# A nanobody against the edge of ribosomal protein L24

How do you hold a protein by the exposed edge of a β-sheet? Its backbone offers hydrogen bonds to almost any strand, while the side chains around it mix aromatic rings, small hydrophobic groups and charges. A binder has to get along with all of them at once.

Our target is the 50S ribosomal protein L24 from a Candidatus Bathyarchaeota archaeon. The structures and binding effects here come from a prediction model, so treat them as plausible guesses rather than measurements.

Target sequence: MVNERHLAYKSSSVHLSRELRAKYGFRSLPVRTGDRVLIIRGDYKGVEGDVSRVDRNRGRIYVSGVYRENARGEQRLVPIPLNSVILVKIDEKDKWRQRIIERKRKAVKEASESGA

Starting nanobody: QVQLQESGGGLVQAGGSLRLSCAASGSIDSDNAMGWYRQAPGKEREFVAGISSKRLLVYADSVKGRFTISRDNAKNTVYLQMNSLKPEDTAVYYCAVADSFELLYGPSEDELGAYWGQGTQVTVSS

Predicted starting complex, target first:
Amino acid sequence: MVNERHLAYKSSSVHLSRELRAKYGFRSLPVRTGDRVLIIRGDYKGVEGDVSRVDRNRGRIYVSGVYRENARGEQRLVPIPLNSVILVKIDEKDKWRQRIIERKRKAVKEASESGA
Amino acid sequence: QVQLQESGGGLVQAGGSLRLSCAASGSIDSDNAMGWYRQAPGKEREFVAGISSKRLLVYADSVKGRFTISRDNAKNTVYLQMNSLKPEDTAVYYCAVADSFELLYGPSEDELGAYWGQGTQVTVSS
């Protein structure tokens, strides 16, 4: 019996850029469609784009505008490993995402107050 | 040295199409990247599209779905097919070539990693 596929969502986490870490106070967040990433390693290093699709089971994202051409001349989106990107802009358009962000900010704030 | 020759620019009505070409000559690494930038009056030069000799491709958000980049590796020639043109696409289009994708995206003011053409004007009338 398969009771849960716990934490496939958590395994889709990517690190925040320095600018975002300063703004939000936490280091990582599960990536989603609509976020913007910078590719930091591999053939596309230096490319920035919006996340168009997330494959959580394989730990891959697809970045809008990032393609490879096959032998037939067809251009296909390239799966990018999660450890090859960082978040540079977080999509906060819906309440679910806002609550996740708020909870993580609160947890960081509480930790710093107890250590102060 | 590397020399770049762009062609194919011109005046076109909105919704129309143009095809840009850029041939590179000189000492070019077999593993290279070629691409297009553009600069509208009063704006910074911006990336449009790039393609490596290994058929890796990147498009800027503003042109994806409308522009298609391709290349002929034997001729070191890159092409940009521009469809559904808008007045906002009006700019001087510059061809660039570099030894890698990373260098093609390198600092635009420090062009030590890329060679640039002289540009070709594209004007899209409304």

Numbering runs sequentially along each chain, without an antibody scheme. At the outset, the binder's CDR2 lies along the target strand, with backbone hydrogen bonds from binder R55, L57 and Y59 to target E69, Y67 and G65, respectively. CDR3 touches target Y44, K45 and V47. Every edit is to the binder, and each mutant is compared with the baseline, the best design so far.

## The CDR2 strand and the neighbouring CDR3 patch

We begin with R to Q at position 55 and L to S at position 56. The modelled interaction gets much weaker. Binder R55 rested against target E69, and L56 against target D43, Y44 and R68; now the model cannot place the nanobody reliably. Losing the charge or the hydrophobic contact could be responsible.

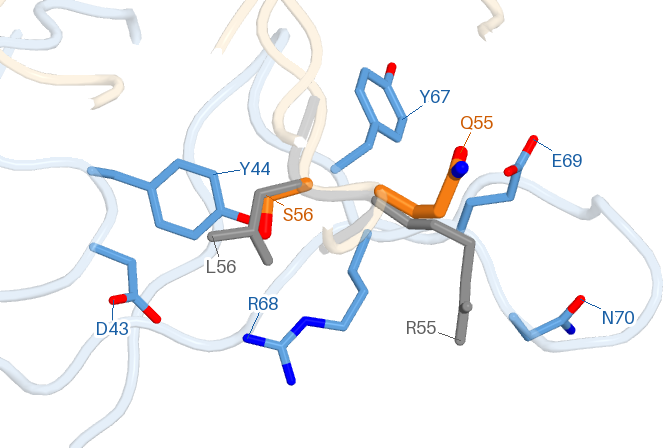
R55Q and L56S, laid onto the earlier pose near target Y44, R68 and E69, with old side chains gray, new ones orange and target residues blue. Dashes in these pictures mark polar contacts in a single prediction; the discussion ignores those that don't recur across predictions.

Take R to G at position 55 alone. Again the modelled interaction weakens sharply, and no dependable pose emerges. Glycine can still make backbone hydrogen bonds, but it has no side chain to lay against target E69, and it probably loosens the loop.

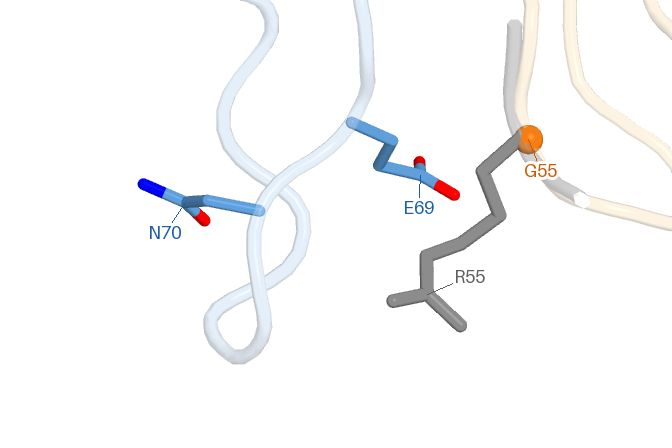
R55G beside target E69 and N70.

In CDR3, Y to W at position 105 leaves the modelled interaction about as strong as before. The tyrosine touched target V47. The larger indole also reaches Y44 and G46 and hydrogen-bonds to the K45 backbone, yet those additions bring no clear gain. We keep tyrosine.

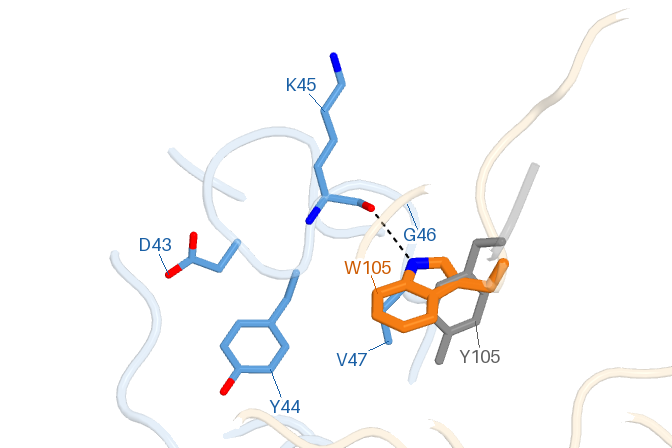
Y105W near target Y44, K45, G46 and V47.

Pair L to K at position 56 with Y to F at position 105, and the modelled interaction is far weaker, with the binder's placement uncertain. Lysine brings a positive charge to where leucine touched target R68, while phenylalanine removes a hydroxyl from the ring beside V47. Repulsion is plausible, but we cannot separate the edits.

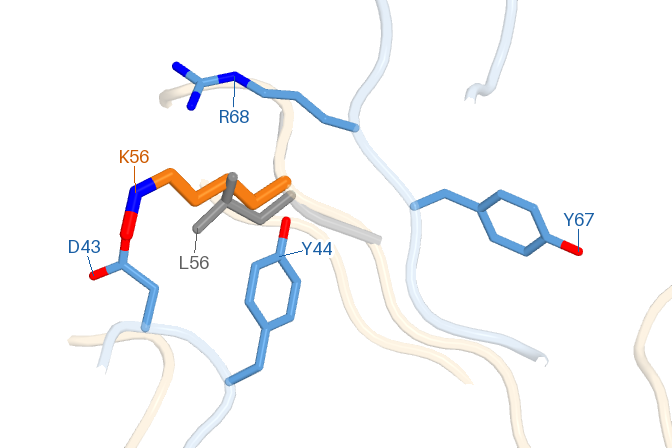
L56K near target D43, Y44 and R68.

Next comes V to Q at position 58, which greatly weakens the modelled interaction. Valine sat against target Y44 and V47, and the mutant finds no convincing pose. A long, polar amide is probably a poor substitute for a compact, strand-favoring side chain on this hydrophobic patch.

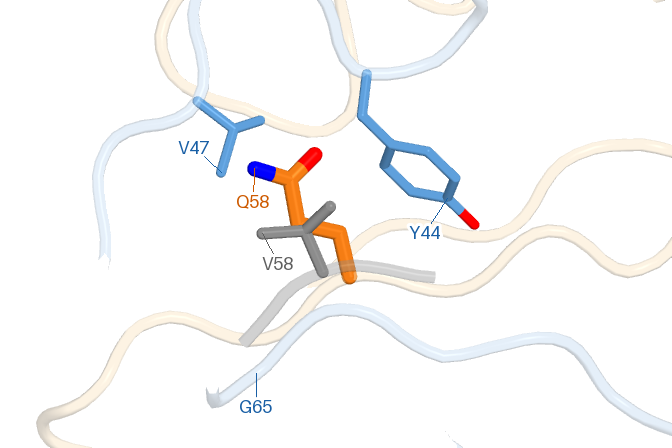
V58Q beside target Y44, V47 and G65.

This mutant combines R to N at position 55, L to R at position 56 and Y to D at position 59. The result is a much weaker modelled interaction, without a trustworthy pose. Besides altering the contacts with target E69 and R68, it removes the ring that lay against Y67 and Q75. Any of these could matter.

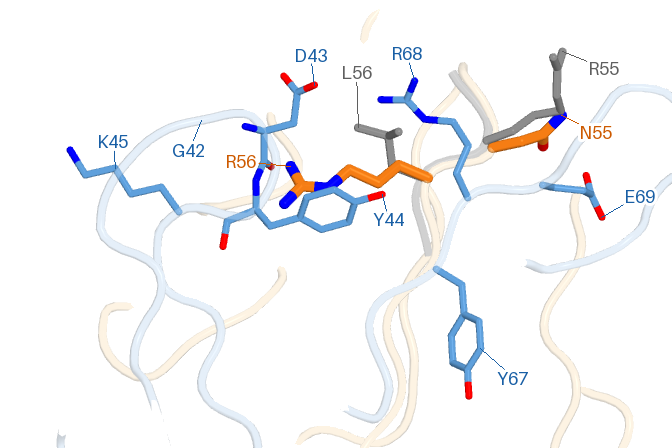
L56R and R55N, laid onto the earlier pose near target D43, Y44, R68 and E69.

Now try L to A at position 56 with L to I at position 57. The modelled interaction gets stronger, and this becomes the baseline. Alanine touches only target Y44. Isoleucine keeps the backbone bond to Y67 and the contacts with Y67 and Q75, but leaves R68 and E69.

Nearby, binder K54 gains a hydrogen bond to target R68 involving the backbone, while binder Y59 and F101 stop resting against Q75 and Y44, respectively. Perhaps alanine relieves crowding, or β-branched isoleucine steadies the strand; the credit belongs to the pair.

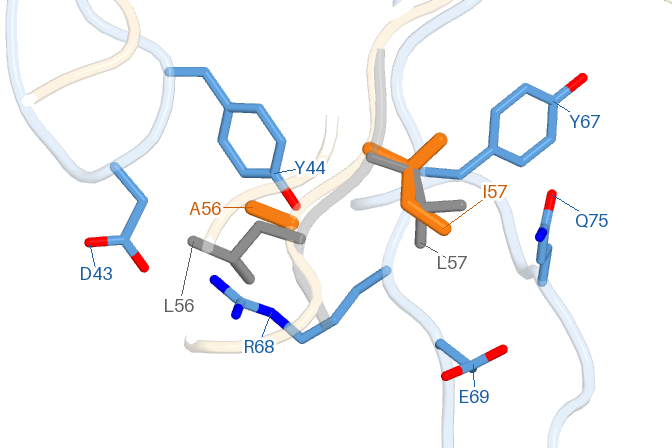
L57I and L56A among target Y44, Y67, R68 and Q75.

On this baseline, we revisit R to G at position 55, and the modelled interaction is far weaker. Here arginine forms a salt bridge with target E69 as well as lying against it. Glycine retains only the backbone bond, which suggests that strand pairing alone is not enough at this position.

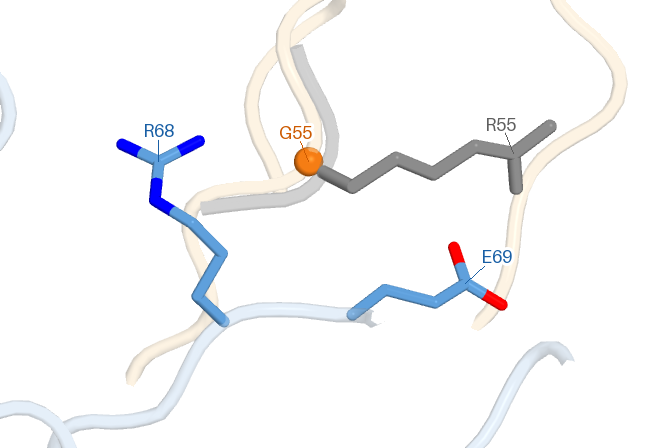
R55G beside target R68 and E69.

What about A to G at position 56? The modelled interaction weakens greatly, leaving no reliable pose. Only a methyl group is removed, but it touched target Y44, and glycine also frees the backbone. Either effect could explain the loss.

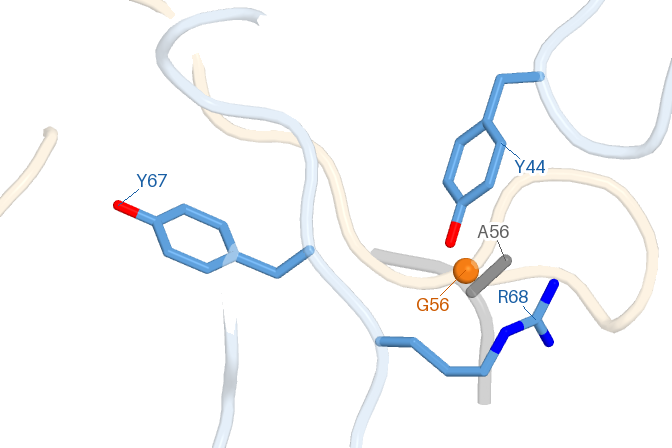
A56G, laid onto the earlier pose near target Y44, Y67 and R68.

With Y to K at position 105, the modelled interaction is essentially unchanged. In this baseline, tyrosine touches target G46 and V47 and hydrogen-bonds to the E48 backbone. Lysine keeps only the V47 contact, presumably through its hydrocarbon stem, so a ring seems optional. The baseline stays.

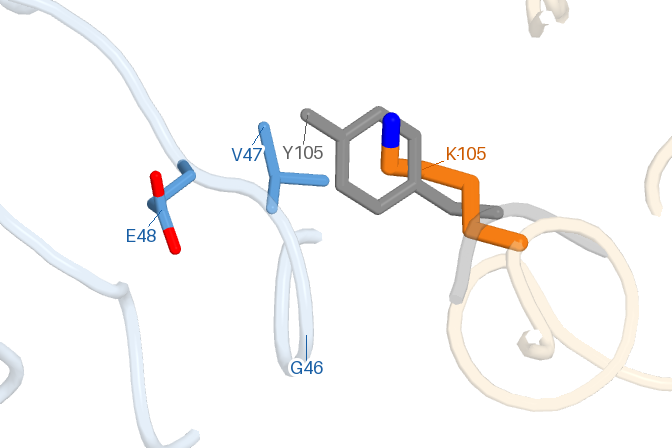
Y105K beside target G46, V47 and E48.

Combining I to Y at position 57, Y to H at position 59 and Y to R at position 105 makes the modelled interaction much weaker. The pose becomes uncertain. Binder I57 and Y59 both lay against target Y67, so changing their shapes may spoil that fit, although arginine beside V47 cannot be excluded.

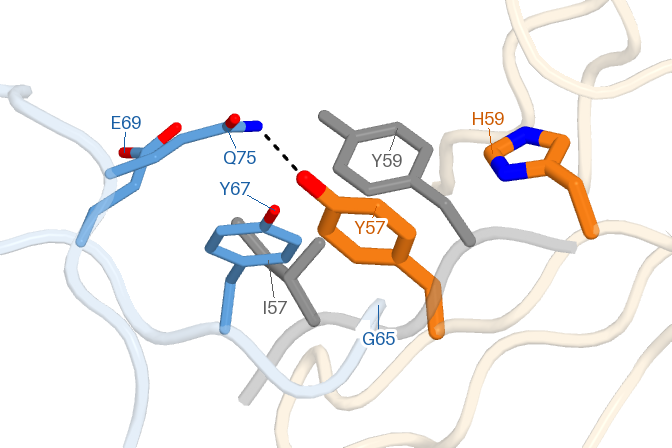
I57Y and Y59H near target G65, Y67 and Q75.

Then we have Y to E at position 59, F to L at position 101 and Y to D at position 105. A large weakening of the modelled interaction follows, with no settled placement. Binder F101 only grazed target D43 and K45, whereas the tyrosines covered Y67 and V47. Carboxylates may suit those surfaces poorly, especially with target E48 nearby, but no edit is isolated.

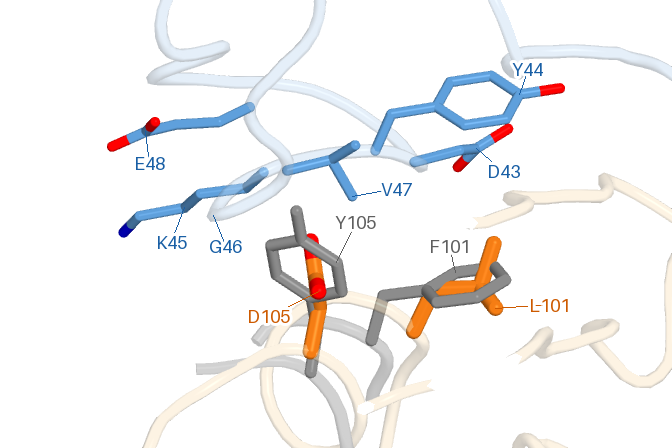
Y105D and F101L, laid onto the earlier pose near target D43, K45, V47 and E48.

For I to S at position 57 with V to H at position 58, the modelled interaction is also far weaker. The model cannot settle on a pose. Both β-branched hydrophobic residues become polar, probably compromising the fit against target Y67 and Q75 on one side of the strand and Y44 and V47 on the other.

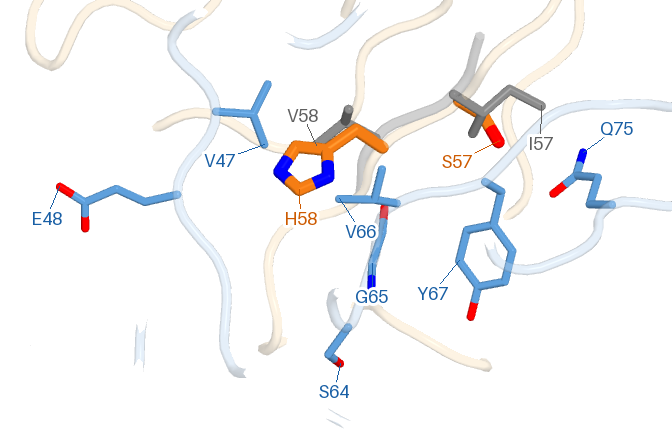
V58H and I57S, laid onto the earlier pose near target V47, Y67 and Q75.

## The rim of the interface: CDR3 and CDR1

Consider G to N at position 106, E to S at position 111 and A to V at position 114, all in CDR3. The modelled interaction strengthens, giving a new baseline. None of the old residues touched the target steadily, and among the new ones only N106 does, hydrogen-bonding to the G46 backbone. Binder Y105 loses its bond to target E48. The asparagine is a tempting explanation, but its companions could help by shaping the loop.

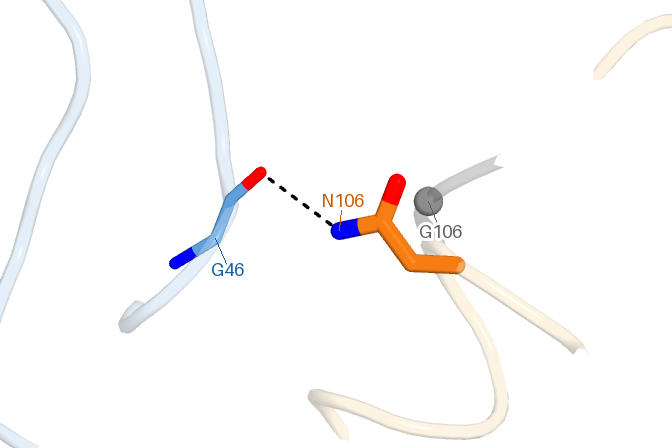
G106N beside target G46.

In CDR1, A to V at position 33 makes the modelled interaction stronger, and we carry it forward. Neither residue has a lasting target contact. However, binder E102 gains a backbone hydrogen bond to target K45 and recovers the starting design's salt bridge there, while Y105 regains its E48 bond and leaves G46. Valine may act indirectly, by supporting CDR3.

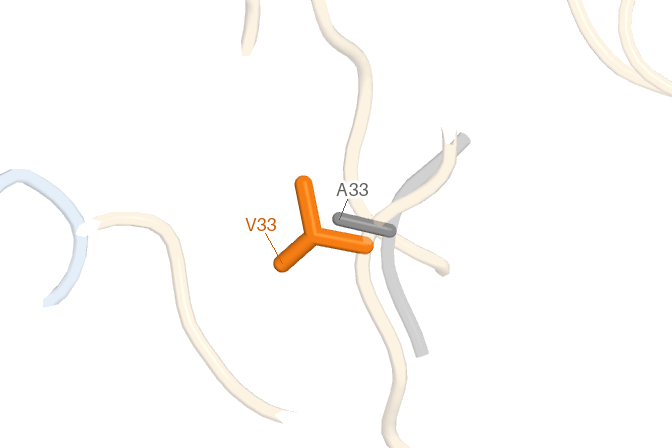
A33V, with no target residue close enough to be drawn.

## The whole interface

That mutant is the best overall, carrying A33V, L56A, L57I, G106N, E111S and A114V. Its modelled interaction is far stronger than the starting design's, and the model is confident about the interface.

Final nanobody: QVQLQESGGGLVQAGGSLRLSCAASGSIDSDNVMGWYRQAPGKEREFVAGISSKRAIVYADSVKGRFTISRDNAKNTVYLQMNSLKPEDTAVYYCAVADSFELLYNPSEDSLGVYWGQGTQVTVSS

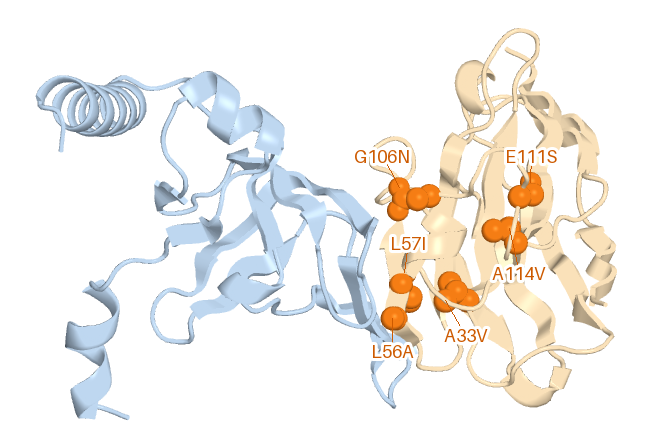
The final complex, with the target pale blue, the binder pale orange and side chains that differ from the start as orange spheres.

So what does this target want? The predictions favor a CDR2 strand paired with target G65, Y67 and E69. On the binder, they favor arginine at 55 against E69, alanine at 56 together with isoleucine at 57, and valine at 58 against Y44 and V47. Tyrosine at 59 covers Y67 and hydrogen-bonds to Q75, though it was never changed alone.

At the rim, the favored design has binder E102 meeting target K45, N106 bonding to G46, and valine at 33 behind the contact surface. Position 105 accepts tyrosine, tryptophan or lysine against V47.

The predictions argue against glycine at 55 or 56 and glutamine at 58. More tentatively, since these edits came in combinations, they discourage polar or charged replacements at 56 through 59.